A glutamate on a short helix stands out from this site on small ribosomal subunit protein uS19, from unclassified Mycoplasmatales. Nearby lie an isoleucine, a tyrosine and the largely hydrophobic face of a longer helix. The binder is a 117-residue nanobody. Every structure and every effect on binding described here comes from a prediction model, and none has been measured.

Target sequence: MSRSLKKELFINPKLKKKIDEYNKKIAELLKQGDEQKEIDKIYSNPIKVWSRSSTIYPEMIGFTIEIHKGKGFTKRQITQNMVGHKLGVFSPTRKTGKKGKAGTH

Starting nanobody: QVQLQESGGGLVEAGGSLRLSCLGSGLTFSFTLMGWFRQAPGKEREFVASISLSGSLINYADSVKGRFTISRDNAKNTVYLQMSSLKPEDTAVYYCAGINPRDGLVWGQGTQVTVSS

Predicted structure:
Amino acid sequence: MSRSLKKELFINPKLKKKIDEYNKKIAELLKQGDEQKEIDKIYSNPIKVWSRSSTIYPEMIGFTIEIHKGKGFTKRQITQNMVGHKLGVFSPTRKTGKKGKAGTH
Amino acid sequence: QVQLQESGGGLVEAGGSLRLSCLGSGLTFSFTLMGWFRQAPGKEREFVASISLSGSLINYADSVKGRFTISRDNAKNTVYLQMSSLKPEDTAVYYCAGINPRDGLVWGQGTQVTVSS
Repeated sequence: MSRSLKKELFINPKLKKKIDEYNKKIAELLKQGDEQKEIDKIYSNPIKVWSRSSTIYPEMIGFTIEIHKGKGFTKRQITQNMVGHKLGVFSPTRKTGKKGKAGTH
Repeated sequence: QVQLQESGGGLVEAGGSLRLSCLGSGLTFSFTLMGWFRQAPGKEREFVASISLSGSLINYADSVKGRFTISRDNAKNTVYLQMSSLKPEDTAVYYCAGINPRDGLVWGQGTQVTVSS
């Protein structure tokens, strides 16, 4: 299976707007120089996301995302190896037990 | 230790071109935003350009729009500044900067660009 998933890159518009706003703030802090504490606050400030079908894209790296799972949220810091996956992959809604996701099914 | 090292500065005639490079080393987390700044003698440091990890968010200072192009090569952890149509007022020390959530804001040591008339 080729990696044609890039053609249907879905990102919830509200999530994209928040990510754009945060990156813009970081870019503004960059212009001002030595604002390390404020940059750290932006990256650590959790963004609650209900859109489990949104694809993780590079501009999300470093931000803290709380991903909806029915009752509550799973909190994750986005890393490089998560890019290209859907958010829901990192916030399972089912009990997986001992067999893992790719196991005996 | 995360470090940024600029290169490519030098003396160039007005109207000329120069390409600056900035190499990141010691990274355990990619810079999510990288940029260039400059400081001319007797002036405050000013923003020149910035580029996000994917290249989807690029900003330029008004004074360099249309003349300078920022780009990056993530496989080499390097950001570039292609400068063209250089003017004497572009004379400055050029600094590279990068941001990632682990290390915050990291600065290079600077490279001198001198544009003669």

Residues are numbered sequentially along each chain, not by an antibody scheme. Each variant is made from, and compared with, the parent sequence, meaning the best design so far.

What does G104S do in CDR3, where the glycine only grazes target Q36? The mutation is predicted to be neutral, and the parent sequence is kept. The serine rests against Q36, but this small added contact apparently counts for little.

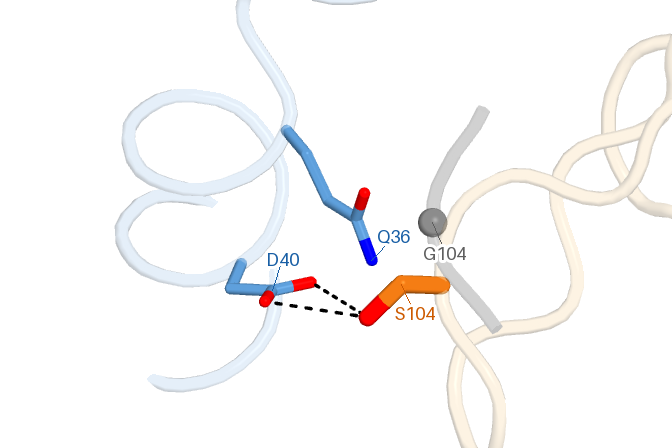
G104S near target Q36 and D40, with the old residue in gray, the new one in orange and target residues in blue. The close-ups each come from a single predicted structure, whose polar contacts are dashed; the text goes by what most predictions agree on, which may be fewer bonds.

In CDR1, T32 hydrogen-bonds to target Y43 and lies against target I61. How does T32P fare? Predicted affinity falls, and the threonine stays. The model cannot place this variant with confidence. Proline has no hydroxyl to offer the tyrosine and also restricts the backbone, and either could be responsible.

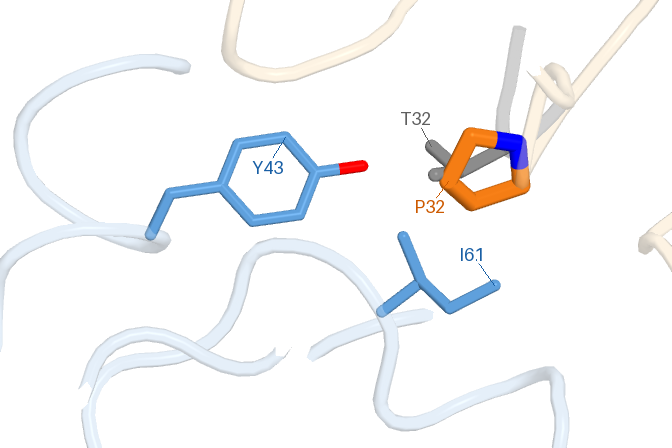
T32P with target Y43 and I61.

Next along CDR1, L33 presses on I26, A27 and L30 of the target's long helix. What follows from L33A? It outperforms in silico and becomes the parent sequence. The alanine only brushes I26 and L30. Elsewhere, binder L53 gains contact with target I61 and binder L105 forms a backbone hydrogen bond to target Q36, while binder S30 loses its backbone bond to target Q80. The leucine may be too bulky to let the neighboring loops settle.

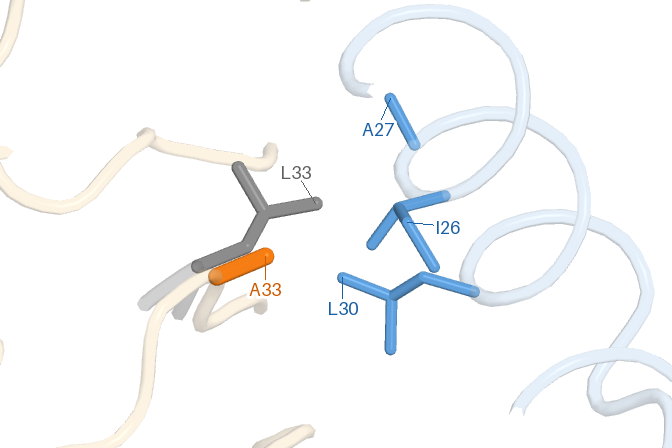
L33A with target I26, A27 and L30.

L105 in CDR3 now lies against target G33, besides making that backbone bond to Q36. What is the effect of L105V? It is expected to reduce affinity and is dropped. Valine makes only faint contact with target L30, Q36 and I39, the backbone bond is gone, and binder L57 leaves target N23. A shorter side chain, branched close to the backbone, probably cannot span this gap.

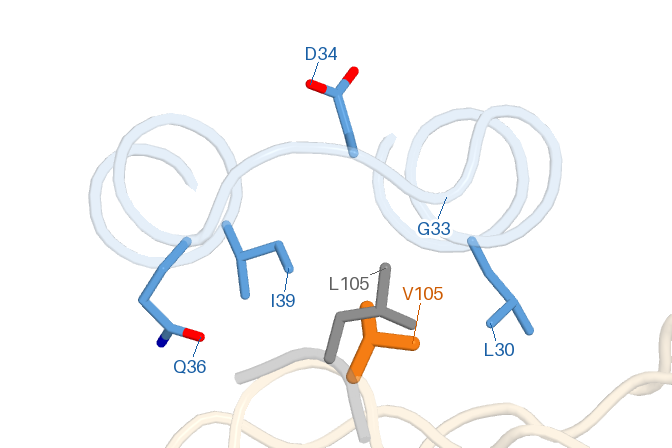
L105V with target L30, G33, Q36 and I39.

S54 in CDR2 hydrogen-bonds to the target's glutamate, E59. What happens with S54G? By the model, this variant is far less likely to bind, so the serine remains. No reliable pose emerges. Glycine removes a hydroxyl well suited to a carboxylate and loosens the loop, and both may contribute.

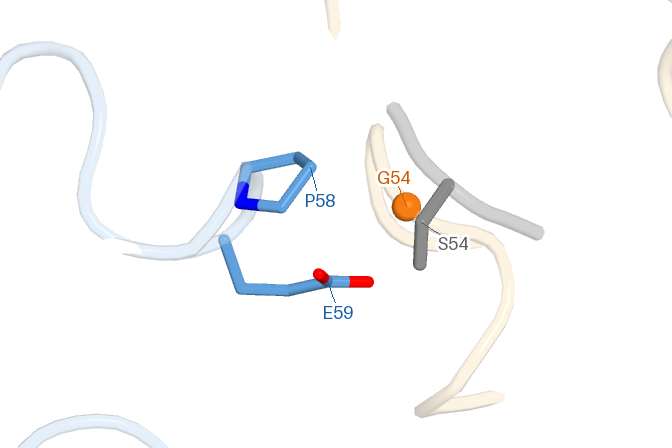
S54G with target P58 and E59.

Binder S56 also hydrogen-bonds to target E59. How does S56P compare with the parent sequence? Predicted affinity falls sharply, and the mutation is discarded. The model finds no convincing placement. Proline can donate a hydrogen bond from neither side chain nor backbone, and its ring may distort the turn facing the glutamate.

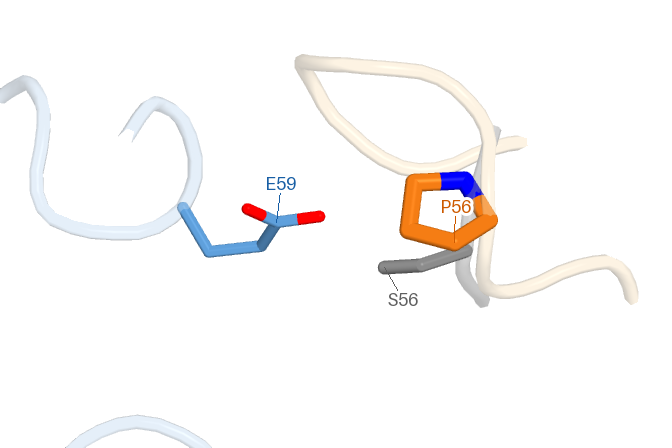
S56P, overlaid on the parent sequence's pose, with target E59.

In the same loop, L53 sits against target P58 and I61. What comes of L53S? It is predicted to be strongly deleterious, and the leucine is retained. The pose becomes uncertain, so new contacts cannot be read. A small polar side chain is presumably a poor cover for these nonpolar residues.

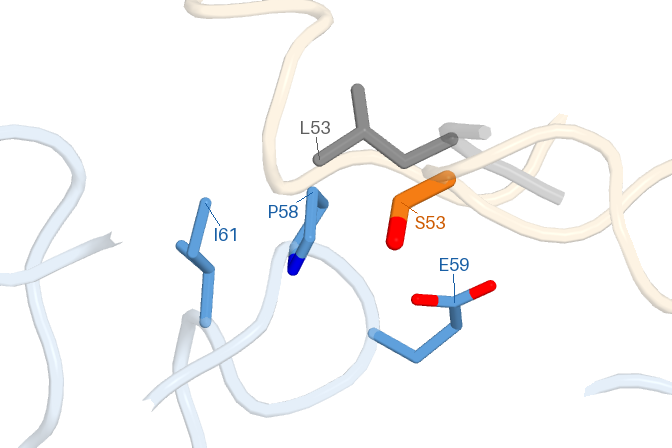
L53S with target P58, E59 and I61.

Back in CDR1, S30 hydrogen-bonds to target Q80. Which way does S30P move the prediction? It is expected to enhance affinity and joins L33A in the parent sequence. The proline just touches target I61 and Q80, and binder L57 loses contact with target N23. These contacts do not explain the gain, but proline may hold CDR1 in a shape that fits the site.

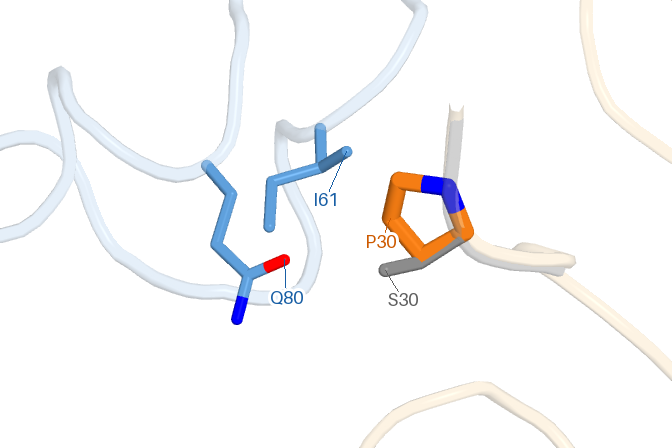
S30P with target I61 and Q80.

What about S54T, at the CDR2 serine that hydrogen-bonds to target E59? Predicted affinity rises, and the parent sequence becomes S30P+L33A+S54T. Threonine keeps the hydrogen bond and also nestles against target P58 and E59. Its extra methyl group likely adds packing without sacrificing the hydroxyl.

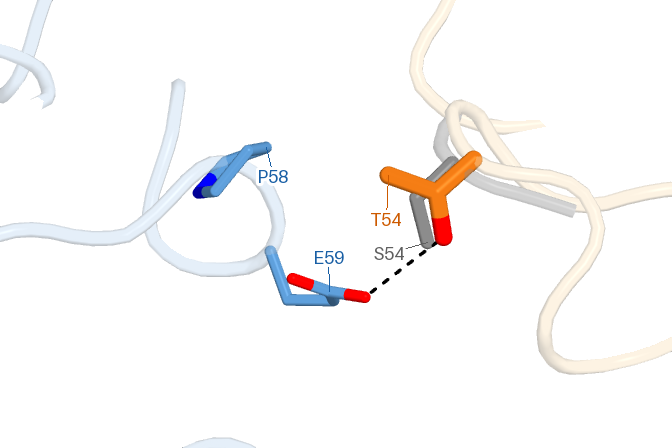
S54T with target P58 and E59.

D103 in CDR3 has only glancing contact with target Q36. What does reversing its charge with D103R do? The variant performs about as well in silico, and the aspartate is kept. The arginine forms a backbone hydrogen bond to Q36, but no salt bridge appears, which suggests that charge matters little here.

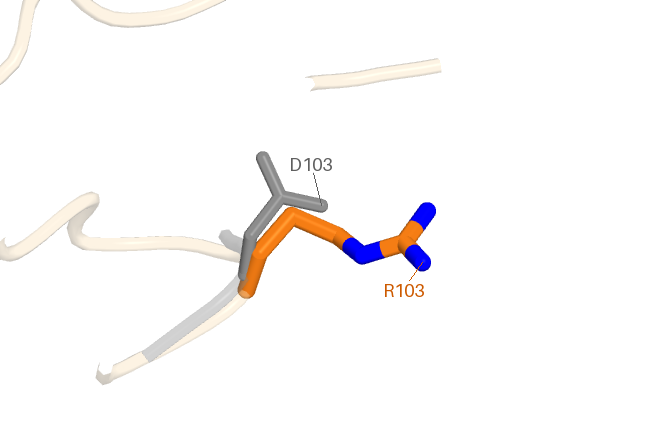
D103R, with no target residue close enough to be drawn.

Its neighbor R102 makes no consistent contact with the target. How does R102S turn out? Predicted affinity is essentially unchanged, and the parent sequence stands. The serine has no lasting partner either, so this side chain probably lies outside the working interface.

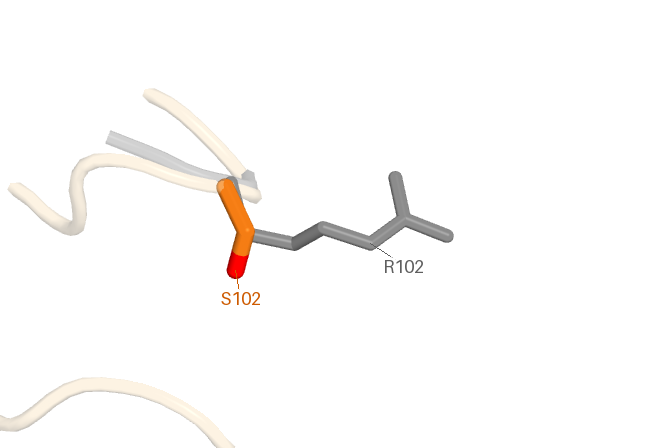
R102S, with no target residue near enough to show.

Binder A33 lightly touches target I26 and L30. What is the result of A33G? It underperforms in silico, so alanine stays. Glycine only skims L30, while binder I99 loses its packing on target L30 and Y43, and binder F29 loses target Q77. The alanine methyl may support the surrounding hydrophobic cluster, or glycine may make the loop too flexible.

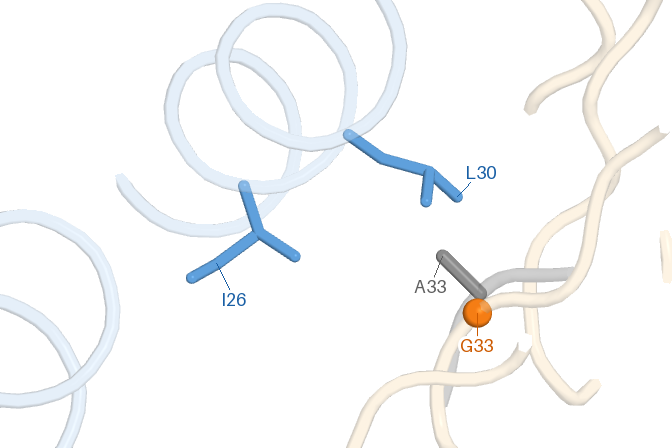
A33G with target I26 and L30.

Binder T32 still hydrogen-bonds to target Y43. How does T32P behave in the present parent sequence? It is predicted to be deleterious and is again set aside. This time a pose is available: the proline barely reaches target Y43 and I61, the hydrogen bond is absent, and binder F29 comes off target Q77. Both results fit a useful role for the threonine hydroxyl, although backbone strain remains possible.

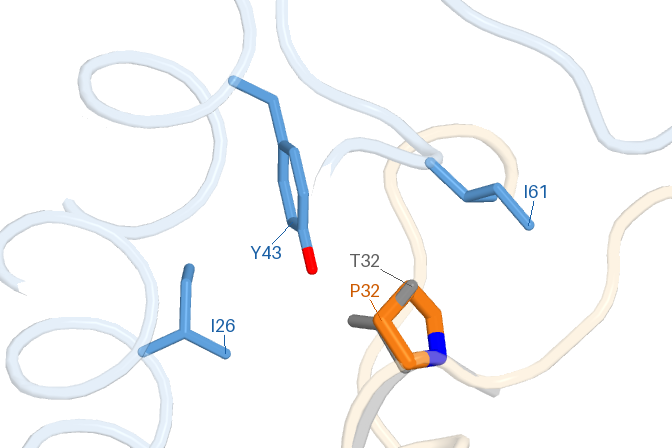
T32P with target I26, Y43 and I61.

Binder P30 now rests on target I61. What happens when P30S restores the original serine? The variant is much less likely to bind, by the model, and the proline is retained. There is no dependable pose to inspect. Since earlier designs tolerate serine, the benefit of proline, perhaps a stiffer loop, seems to depend on the rest of the sequence.

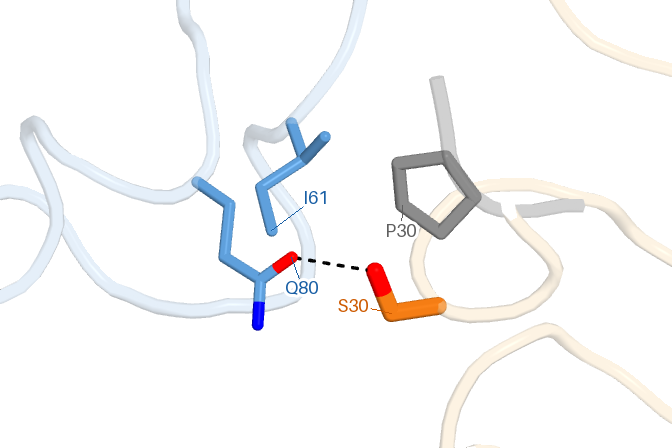
P30S with target I61 and Q80.

N100 in CDR3 makes slight contact with target Y43. What does N100Y bring? It is expected to reduce affinity greatly and is not carried forward. The tyrosine finds no steady partner on the target, though binder D103 gains a backbone hydrogen bond to target Q36. The contacts do not account for so large a drop. The ring may disturb the loop between binder I99 and P101, both of which lie against the target.

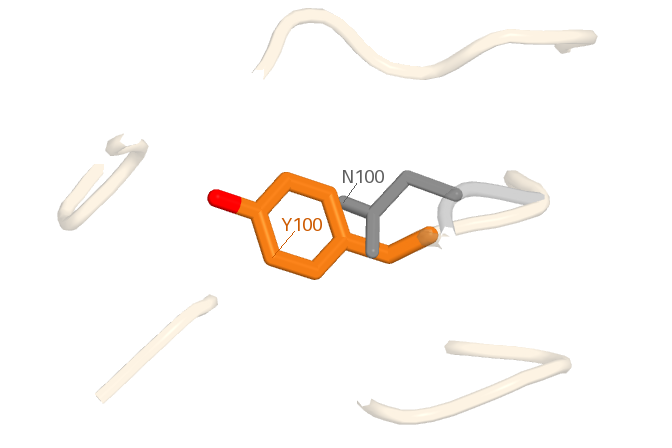
N100Y, with no target residue within drawing range.

Binder T54 packs against target P58 and E59 and hydrogen-bonds to the latter. How does T54G fare? Predicted affinity falls, and threonine remains. The backbones of binder G54 and G55 now bond to E59, as does binder S52, and binder T32 gains packing on target Y43. These substitutes apparently fail to make up for the threonine's hydroxyl and methyl, though the penalty is milder than for S54G earlier.

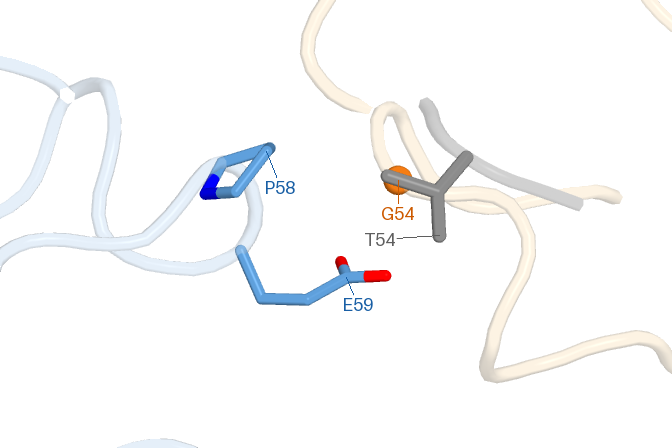
T54G with target P58 and E59.

What does L105Y do, where the leucine touches target G33 and makes a backbone bond to target Q36? It is predicted to be neutral, leaving the parent sequence as it is. Tyrosine keeps that bond, adds one to the backbone of target L30, and spreads over L30, G33, D34 and I39. Meanwhile, binder W107 loses contact with target G33, which may offset the gains.

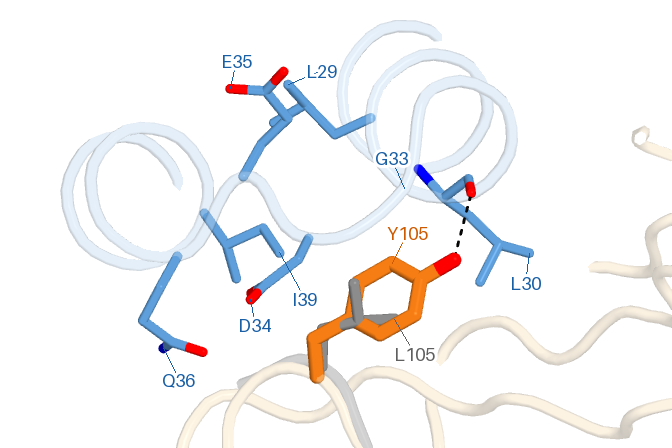
L105Y with target L30, G33, D34, Q36 and I39.

And what of A33V, at the alanine that brushes target I26 and L30? Predicted affinity holds about level, and alanine is kept. Valine sits more firmly against L30. Taken with the leucine and glycine results, this suggests room for a small side chain but little reward for filling it further.

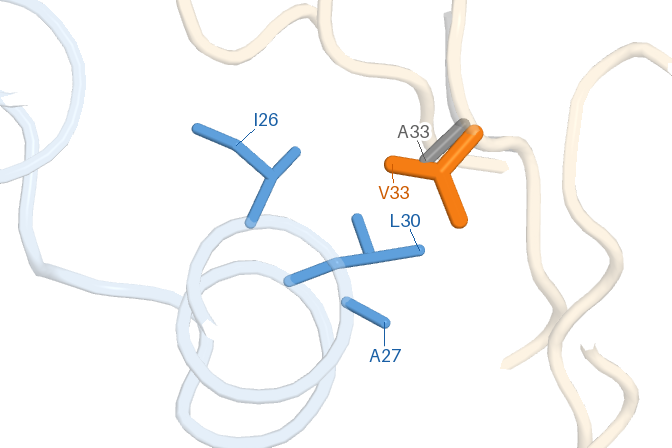
A33V with target I26, A27 and L30.

The best design overall is S30P+L33A+S54T. It far outperforms the starting nanobody in silico, and the model is confident in its interface.

Final nanobody: QVQLQESGGGLVEAGGSLRLSCLGSGLTFPFTAMGWFRQAPGKEREFVASISLTGSLINYADSVKGRFTISRDNAKNTVYLQMSSLKPEDTAVYYCAGINPRDGLVWGQGTQVTVSS

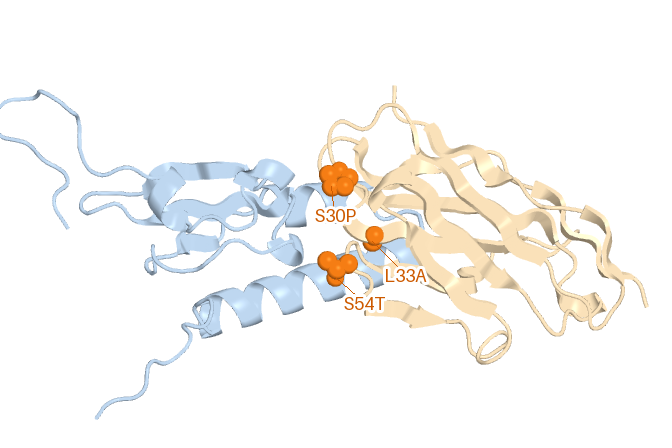
The final complex, with the target in pale blue, the binder in pale orange and the side chains that differ from the start as orange spheres.

For this target, the predictions favor hydroxyl groups around E59, supplied by binder T54 and S56, with threonine preferred to serine at 54. Beside them, target I61 suits nonpolar cover from binder L53, F29 and P30, the proline perhaps also steadying CDR1. Target Y43 takes a hydrogen bond from binder T32 and packing from I99 and P101.

The target's long helix and the loop after it are met mostly by hydrophobic side chains: binder I99 on I26 and L30, L57 on K24 and A27, framework F37 and F47 on K31, and W107 on G33. Like F29 and P101, these are never mutated, so their roles rest on modelled contacts alone. The predictions favor alanine or valine at binder position 33 and leucine or tyrosine at 105, while the mutations tried at 102 to 104 make little difference.

By the model, the residues to avoid in the binder are glycine at 33 or 54, leucine at 33, proline at 32 or 56, serine at 53, a return to serine at 30, tyrosine at 100 and valine at 105. The predicted gains come from small side chains that fit and, probably, from well-held loops, and extra contacts alone do not guarantee one.